The target was L-2-amino-thiazoline-4-carboxylic acid hydrolase from Actinomycetota, possibly a single domain of the enzyme.

Target sequence: MDEIAALEQSRAETRSAFENRALMYAYIYDELEAELGAERATAIMKRAVFRRGLEIGEKYRSAADAGDLAEVGRMFVEGSPVGGALFEPGIESFEQGSGSIVLRMTGCPLKDAWRAAGYSAEQIDHLCDIAAAVDHGTFEGAGLDLRFLDRQACVGSDACLLELRLRER

Starting sequence of the 82-residue minibinder: QDPAQRRELLRHYVRRLAAAAELLEEGDPDGEFALSKAHKDIRDIYGADDVTLEELRAFARYLREEDDEDEAIERLRDFLQQ

The predicted pose of the binder on its target:
């Protein structure tokens, strides 16, 4: 297998792994919801997803502690899987010294997998909200405040918009 | 906040409201959910606590008839008192 074919295989496997994660989120949520109800199922899953976010957030801590939102944004974009082909990350807005940055994603393999599996817009929005706990864990764990200005799982939305702000220390 | 950033965010919500209104006109059950979600998000983001769901529904219907996105953005800004 030549190097180009091996890279294409690896990229396909990475995409498949995100699809599998999406389905596991959905199936686990469905089983928990049936047993415990939506509120408890959501709380349990968000706690687990947030915990993983805390681990991811460690890499951002140095830049966040330095107040370097430009570096946080660079790491977000450059760290995206498959060279950004899956989540299509970018910087929506940033002004040096403002204390805030808005990150953007215009692709979402999780949303795409849930849609292909036949979940409704409301179900996809809820699963996306659960999955978004990873971003809260990542950036809040790194010492930043995160607010979603929008999520692309919402009908008519074309982007996730993550507003990060430096905390006053 | 940069005026261009505020304008781009308004454009984002213009498109969400237009999409919700289209689904409502088609009788698609996702339309009511989409409008309700946009209503919650607009209140959270713009502090528009006094905007009711019915007021937003009426506004979204007018957006379907507006072909000029720049005009739609300005009307949404005025509607939200931004």
């Amino acid at each position: 297998m030549d190097e180009i074919a091996a890279l294409e295989q690896s990229r396909a496997e990475t995409r498949s792994a995100f699809e599998n994660r999406a389905l596991m989120y959905a199936y686990i949520y469905d089983e928990l919801e049936a047993e415990l109800g939506a509120e408890r199922a959501t709380a349990i899953m968000k706690r687990a997803v947030f915990r993983r976010g805390l681990e991811i957030g460690e890499k951002y801590r140095s830049a966040a502690d330095a107040g370097d939102l430009a570096e946080v944004g660079r790491m977000f974009v450059e760290g995206s899987p498959v060279g950004g082909a899956l989540f299509e990350p970018g910087i929506e807005s940033f002004e040096q010294g403002s204390g805030s940055i808005v990150l953007r994603m215009t692709g979402c393999p999780l949303k795409d997998a849930w849609r292909a599996a036949g979940y409704s817009a409301e179900q996809i929005d809820h699963l996306c909200d659960i999955a978004a706990a990873v971003d809260h864990g990542t950036f809040e764990g790194a010492g930043l405040d995160l607010r979603f200005l929008d999520r692309q799982a919402c009908v008519g939305s074309d982007a996730c918009l993550l507003e990060l702000r430096l905390r006053e220390r | 906040q940069d005026p261009a950033q505020r304008r781009e965010l308004l454009r984002h919500y213009v498109r969400r409201l237009a999409a919700a209104a289209e689904l409502l006109e088609e009788g698609d059950p996702d339309g009511e959910f989409a409008l309700s979600k946009a209503h919650k998000d607009i209140r959270d983001i713009y502090g528009a606590d006094d905007v009711t769901l019915e007021e937003l529904r009426a506004f979204a219907r007018y957006l379907r008839e507006e072909d000029d996105e720049d005009e739609a953005i300005e009307r949404l800004r005025d509607f939200l008192q931004q």

The site on the target spanned a helical patch (Ala121, Glu122, Asp125), a strand (Arg147 to Asp150) and the following loop, including Cys154 to Asp158. The binder faced it with helices 1 and 2. All structures and outcomes here were computed, and none was measured experimentally. Each round mutated the incumbent, the best design up to that point.

## Round 1: position 16

Arg16→Asn was expected to weaken the complex greatly. The binder's arginine had formed a salt bridge with target Asp150 and lain against Cys154, Gly156 and Ser157. Asparagine hydrogen-bonded to Asp150 and the Ser157 backbone but lost Cys154, suggesting that a short, neutral amide could not replace arginine's charge and reach.

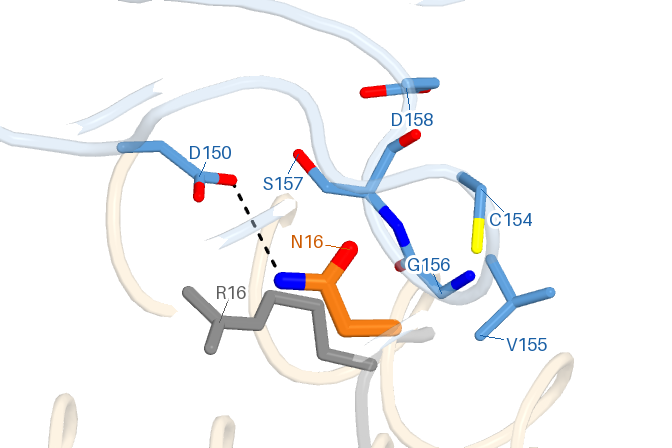
Arg16→Asn beside target Asp150 and Cys154 to Asp158, with the old side chain gray, the new one orange and target residues blue. These views use one predicted model apiece and draw its polar contacts as dashes; a bond that most other predictions lack is treated as absent in the text.

## Round 2: position 59

The modelled interface after Phe59→Gly was plausibly as stable as before. Neither residue, in helix 3, made lasting contact with the target. Binder His12 and Arg15 lost their links to target Asp158 without evident cost, and the starting design stayed.

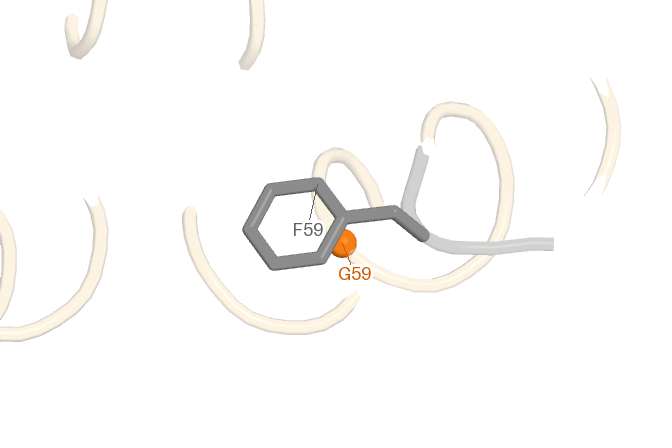
Phe59→Gly, with no target residue near enough to draw.

## Round 3: position 2

Asp2→Ser presumably left the binder on par with the incumbent in predicted binding. Serine gave this previously unengaged loop position a hydrogen bond to target Glu95, while binder Arg15 lost its salt bridge. The mutation was not kept.

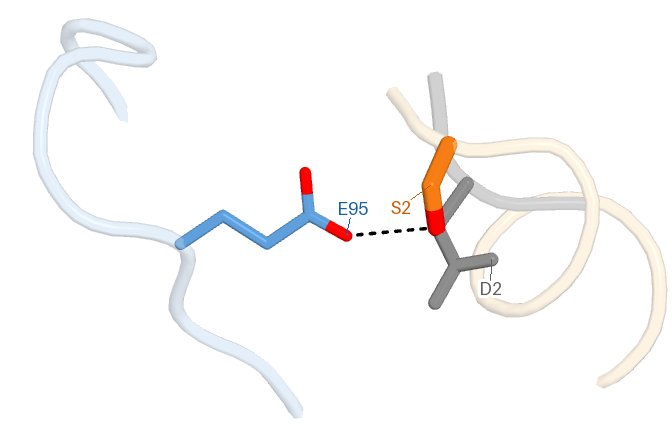
Asp2→Ser with target Glu95.

## Round 4: positions 16 and 34

After Arg16→Lys and Ala34→Gln, the predicted affinity was much lower. Lysine paired with target Asp150 and Asp158 but abandoned Cys154, Gly156 and Ser157. Glutamine, in helix 2, touched Cys154 where alanine had touched Val155, and the binder shifted. Charge at position 16 apparently did not guarantee a fit, though either mutation could have been responsible.

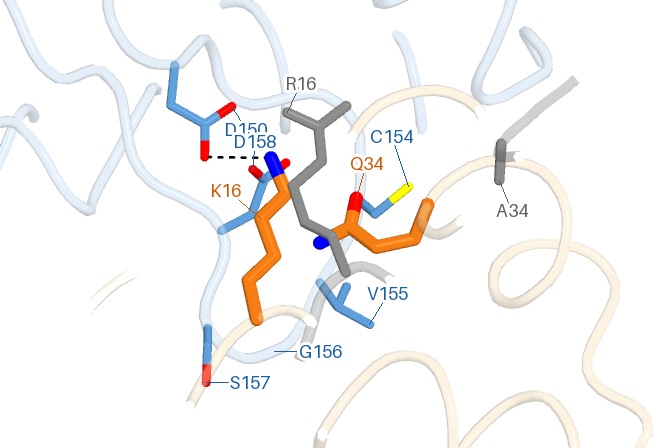
Arg16→Lys and Ala34→Gln near target Asp150 and Cys154 to Asp158.

## Round 5: positions 23 and 37

Relative to the incumbent, Leu23→Thr with Lys37→Phe seemed to disfavor complex formation strongly in the model. Leucine had grazed target Val155, while lysine had rested against Asp125 and Cys154, near the like-charged Arg151. The variant could not be placed reliably, so its contacts and each mutation's share remained unknown.

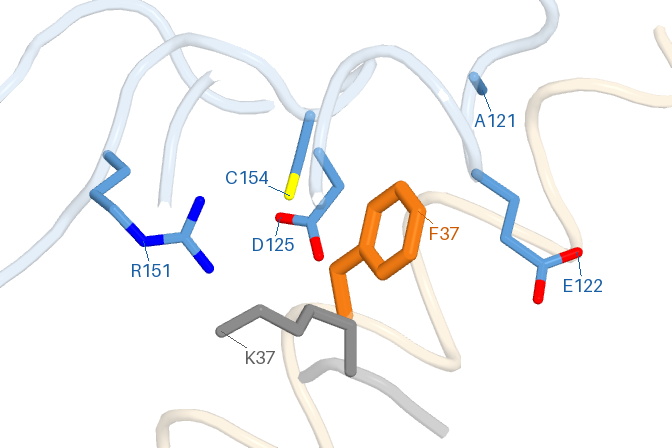
Lys37→Phe near target Asp125, Arg151 and Cys154.

## Round 6: position 33

Phe33→Trp was expected to weaken the complex. Tryptophan kept phenylalanine's contacts with target Ala121, Glu122 and Asp125 and added Val155. However, binder Asp30 lost Ala121 and Lys37 lost its contact with Asp125, so the larger ring may have displaced its neighbors on helix 2.

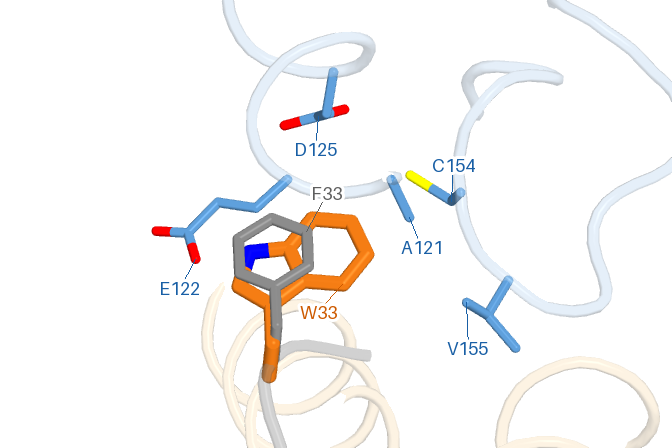
Phe33→Trp against target Ala121, Glu122, Asp125 and Val155.

## Round 7: position 37

The modelled interface after Lys37→His was plausibly far less stable. No dependable binding arrangement emerged, and this time the lysine mutation stood alone. A shorter, mostly neutral ring probably could not match a flexible, positive chain lying across target Cys154 and the acidic Asp125.

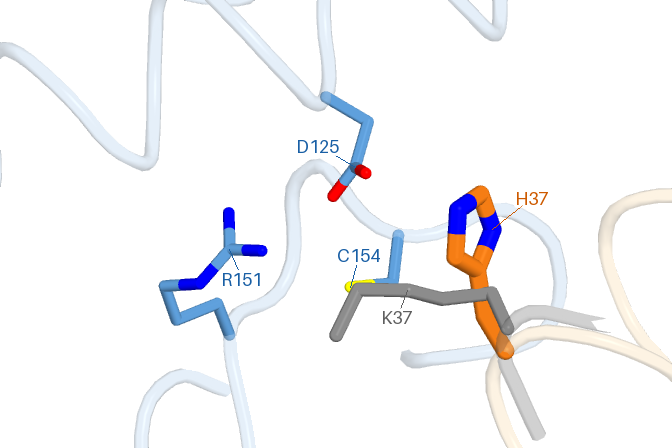
Lys37→His near target Asp125, Arg151 and Cys154.

## Round 8: positions 9 and 45

Leu9→His with Ile45→Ser presumably made the binder far inferior to the incumbent in predicted binding. Both original residues had touched target Leu149, and isoleucine had also met Arg147. The variant's placement was uncertain. Polar replacements likely spoiled a hydrophobic cluster, although the two effects could not be separated.

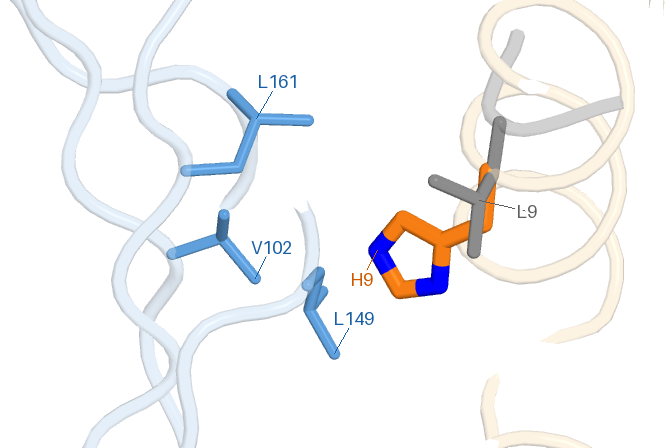
Leu9→His near target Val102, Leu149 and Leu161.

## Round 9: positions 12 and 16

After His12→Asp and Arg16→Tyr, the predicted affinity was far lower. The model found no convincing way to seat the binder. The pair removed histidine's hydrogen bond to target Asp158 and arginine's salt bridge to Asp150, and added negative charge near both, which may have been repulsive.

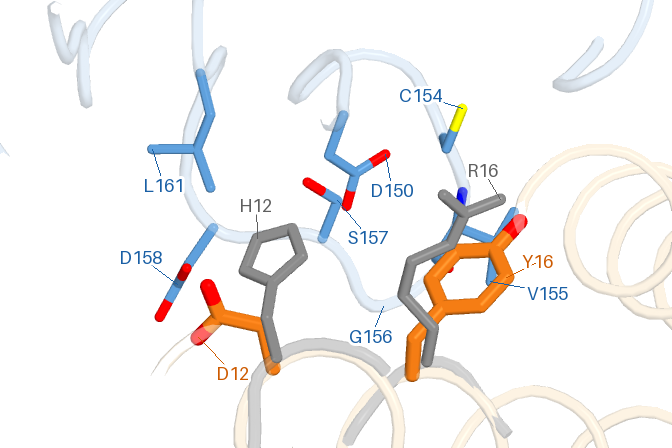
Arg16→Tyr and His12→Asp laid onto the earlier design's pose, near target Asp150 and Asp158.

## Round 10: positions 49 and 64

Relative to the incumbent, Asp49→Phe with Arg64→Tyr seemed to favor complex formation in the model. Neither the loop position 49 nor position 64 in helix 3 engaged the target, before or after. Elsewhere, binder Asp30 gained a hydrogen bond to the backbone of target Ala121, and Lys37 a salt bridge with Asp125. The benefit was presumably indirect and could not be assigned to either mutation. Both entered the new incumbent.

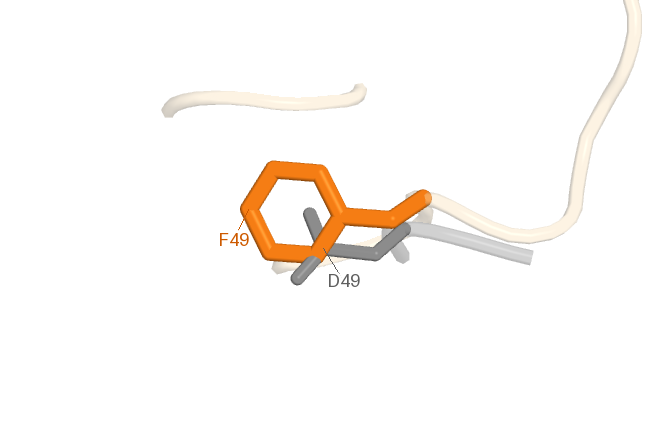
Asp49→Phe, with no target residue within drawing range.

## Round 11: positions 16 and 23

Arg16→Thr with Leu23→Glu was expected to weaken the complex severely. Threonine lacked the charge and length with which arginine had reached target Asp150, and glutamate put a charge where leucine now rested against Val155. Either could have mattered, but no trustworthy complex was obtained to show which.

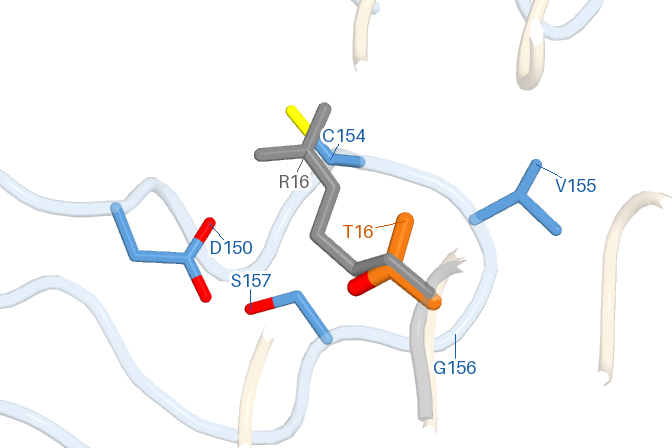
Arg16→Thr laid onto the earlier design's pose, near target Asp150 and Cys154 to Ser157.

## Round 12: positions 9 and 37

The modelled interface after Leu9→Met and Lys37→Met was plausibly much less stable. The binder's position was again unresolved. Methionine preserved hydrophobic character at position 9, opposite target Leu149, but could not reproduce lysine's salt bridge to Asp125. That loss was a reasonable suspect, though not an isolated one.

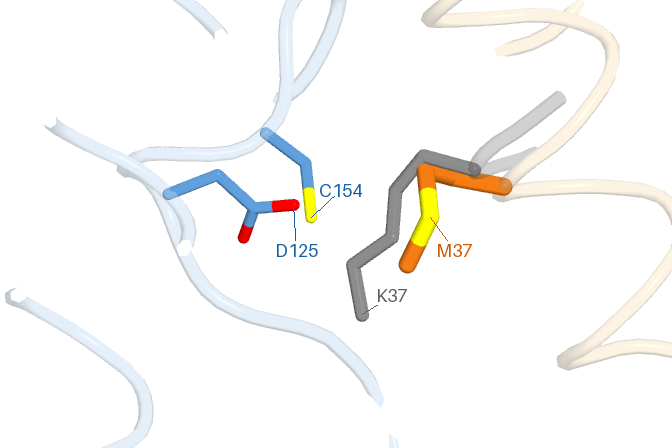
Lys37→Met near target Asp125 and Cys154.

## Round 13: position 12

His12→Val presumably made the binder superior to the incumbent in predicted binding. Histidine had hydrogen-bonded to target Asp158 and touched Leu161, whereas valine sat against Asp150. Binder Gln5 moved from target Ser93 to Leu149, and Tyr13 lost its hydrogen bond to the Leu149 backbone. A compact side chain may have let helix 1 settle better, outweighing the lost bonds. Val12 was carried forward.

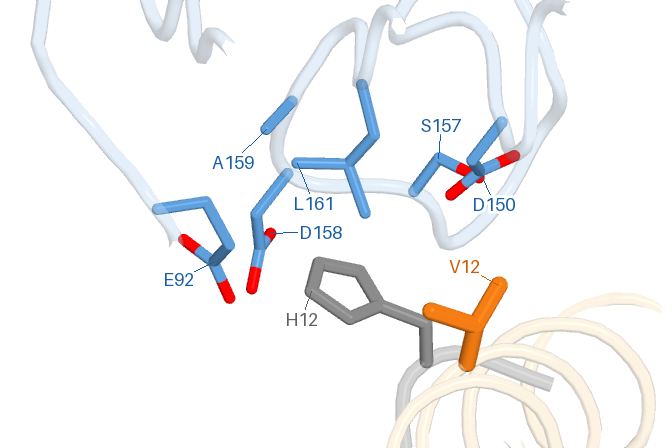
His12→Val among target Asp150, Asp158 and Leu161.

## Round 14: positions 21 and 79

After Ala21→Gly and Phe79→Val, the predicted affinity was lower. These positions, in helices 1 and 4, had no persistent target contacts in either form. Binder Gln5 lost target Leu149 and Arg15 lost Asp158, while Tyr13 regained its hydrogen bond. Glycine's flexibility or valine's smaller bulk may have loosened the fold.

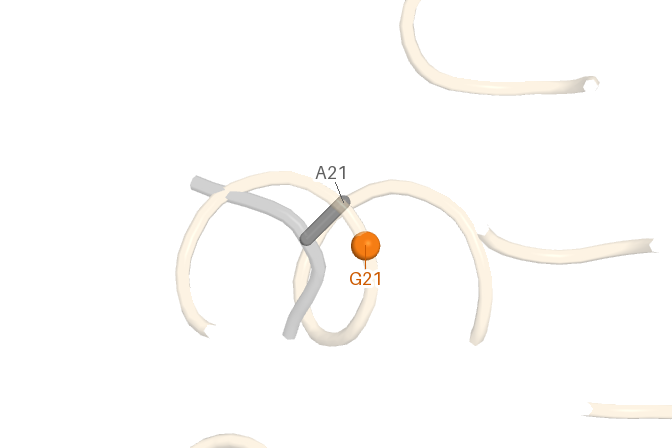
Ala21→Gly, with no target residue close enough to show.

## Round 15: position 43

Relative to the incumbent, Arg43→Glu seemed to disfavor complex formation strongly in the model. Neither side chain held on to the target, but binder Gln5 and Ile45 both lost target Leu149. Reversing this charge in helix 2 perhaps disturbed the binder's shape or made it less compatible with an acidic site.

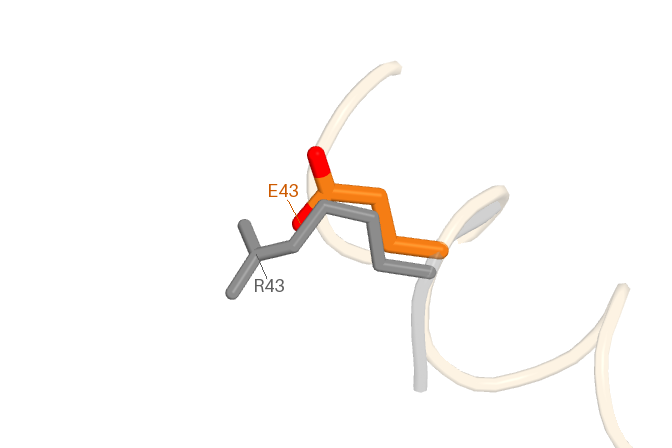
Arg43→Glu, with no target residue near enough to appear.

## Round 16: position 53

Leu53→Glu was expected to weaken the complex greatly. This helix 3 position stayed clear of the target. Binder Gln5 lost target Leu149 and Tyr13 regained its hydrogen bond, changes too modest to explain the result. Glutamate may have disrupted hydrophobic packing within the binder.

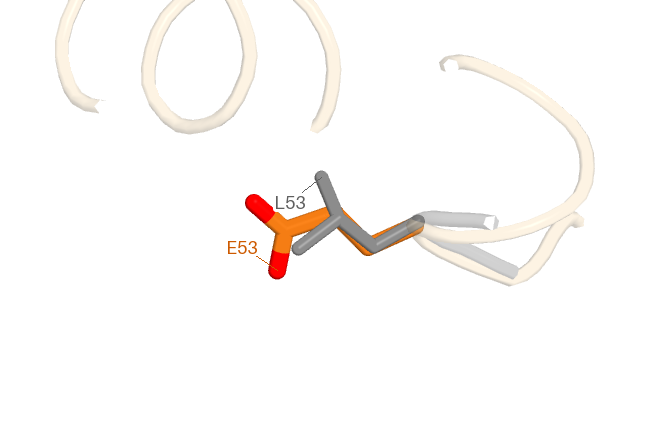
Leu53→Glu, with no target residue in range.

## Round 17: position 8

The modelled interface after Glu8→Thr was plausibly about as stable as before. Threonine removed a negative charge near target Glu92 and only brushed that residue and Leu161. Any repulsion had apparently been minor, and Glu8 was retained.

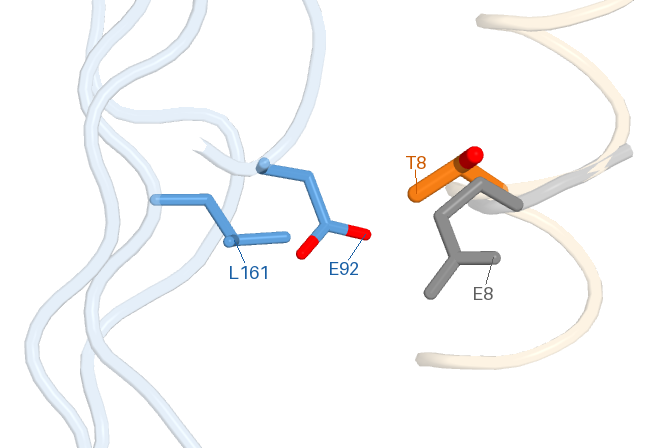
Glu8→Thr near target Glu92 and Leu161.

## Round 18: position 74

Glu74→Asp presumably left the binder level with the incumbent in predicted binding. The mutation preserved the charge at a helix 4 position that did not engage the target, and it was not adopted.

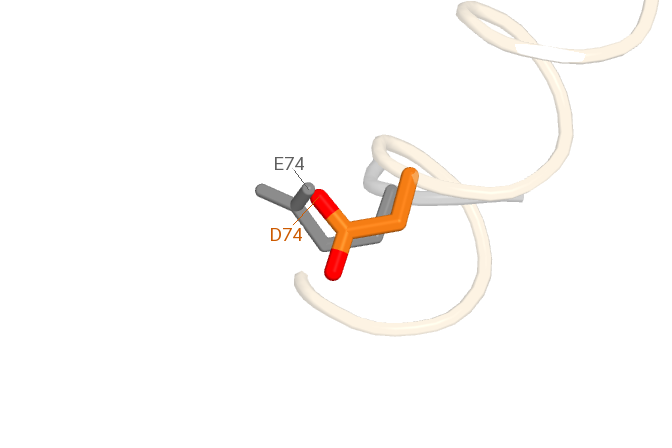
Glu74→Asp, with no target residue near enough to draw.

## What the target favored

The best design came from round 13 and carried His12→Val, Asp49→Phe and Arg64→Tyr. It was predicted to bind far better than the start, with a confidently modelled interface.

Final sequence: QDPAQRRELLRVYVRRLAAAAELLEEGDPDGEFALSKAHKDIRDIYGAFDVTLEELRAFARYLYEEDDEDEAIERLRDFLQQ

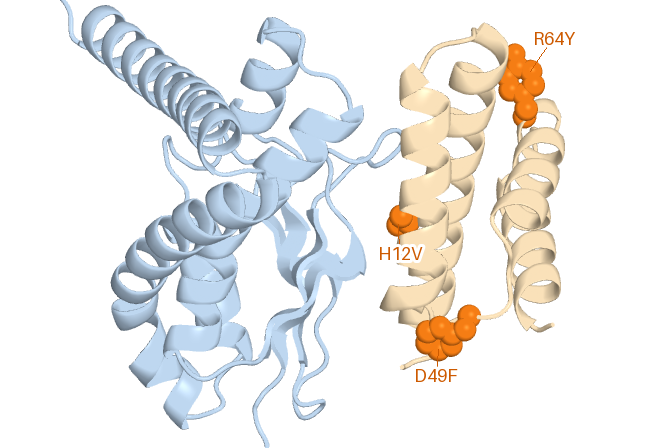
The final complex, with the target pale blue, the binder pale orange and side chains differing from the start as orange spheres.

The predictions favored long, positive side chains at two binder positions: Arg16 against target Asp150 and the adjoining loop, and Lys37 against Asp125 and Cys154. Every variant that replaced either fared much worse. They also favored phenylalanine over tryptophan at position 33 on the target's helical patch, and compact valine over histidine at position 12.

Binder Leu9 and Ile45 covered target Leu149, while Ala19, Leu23 and Ala34 met Val155. Nonpolar residues appeared suitable there, although none was tested alone. Binder Gln5 and Asp30 supplied hydrogen bonds, and the salt bridge from Arg15 to target Asp158 seemed dispensable.

Away from the interface, the predictions favored keeping Phe49 and Tyr64 together, and argued against glutamate at position 43 or 53 and against pairing Gly21 with Val79.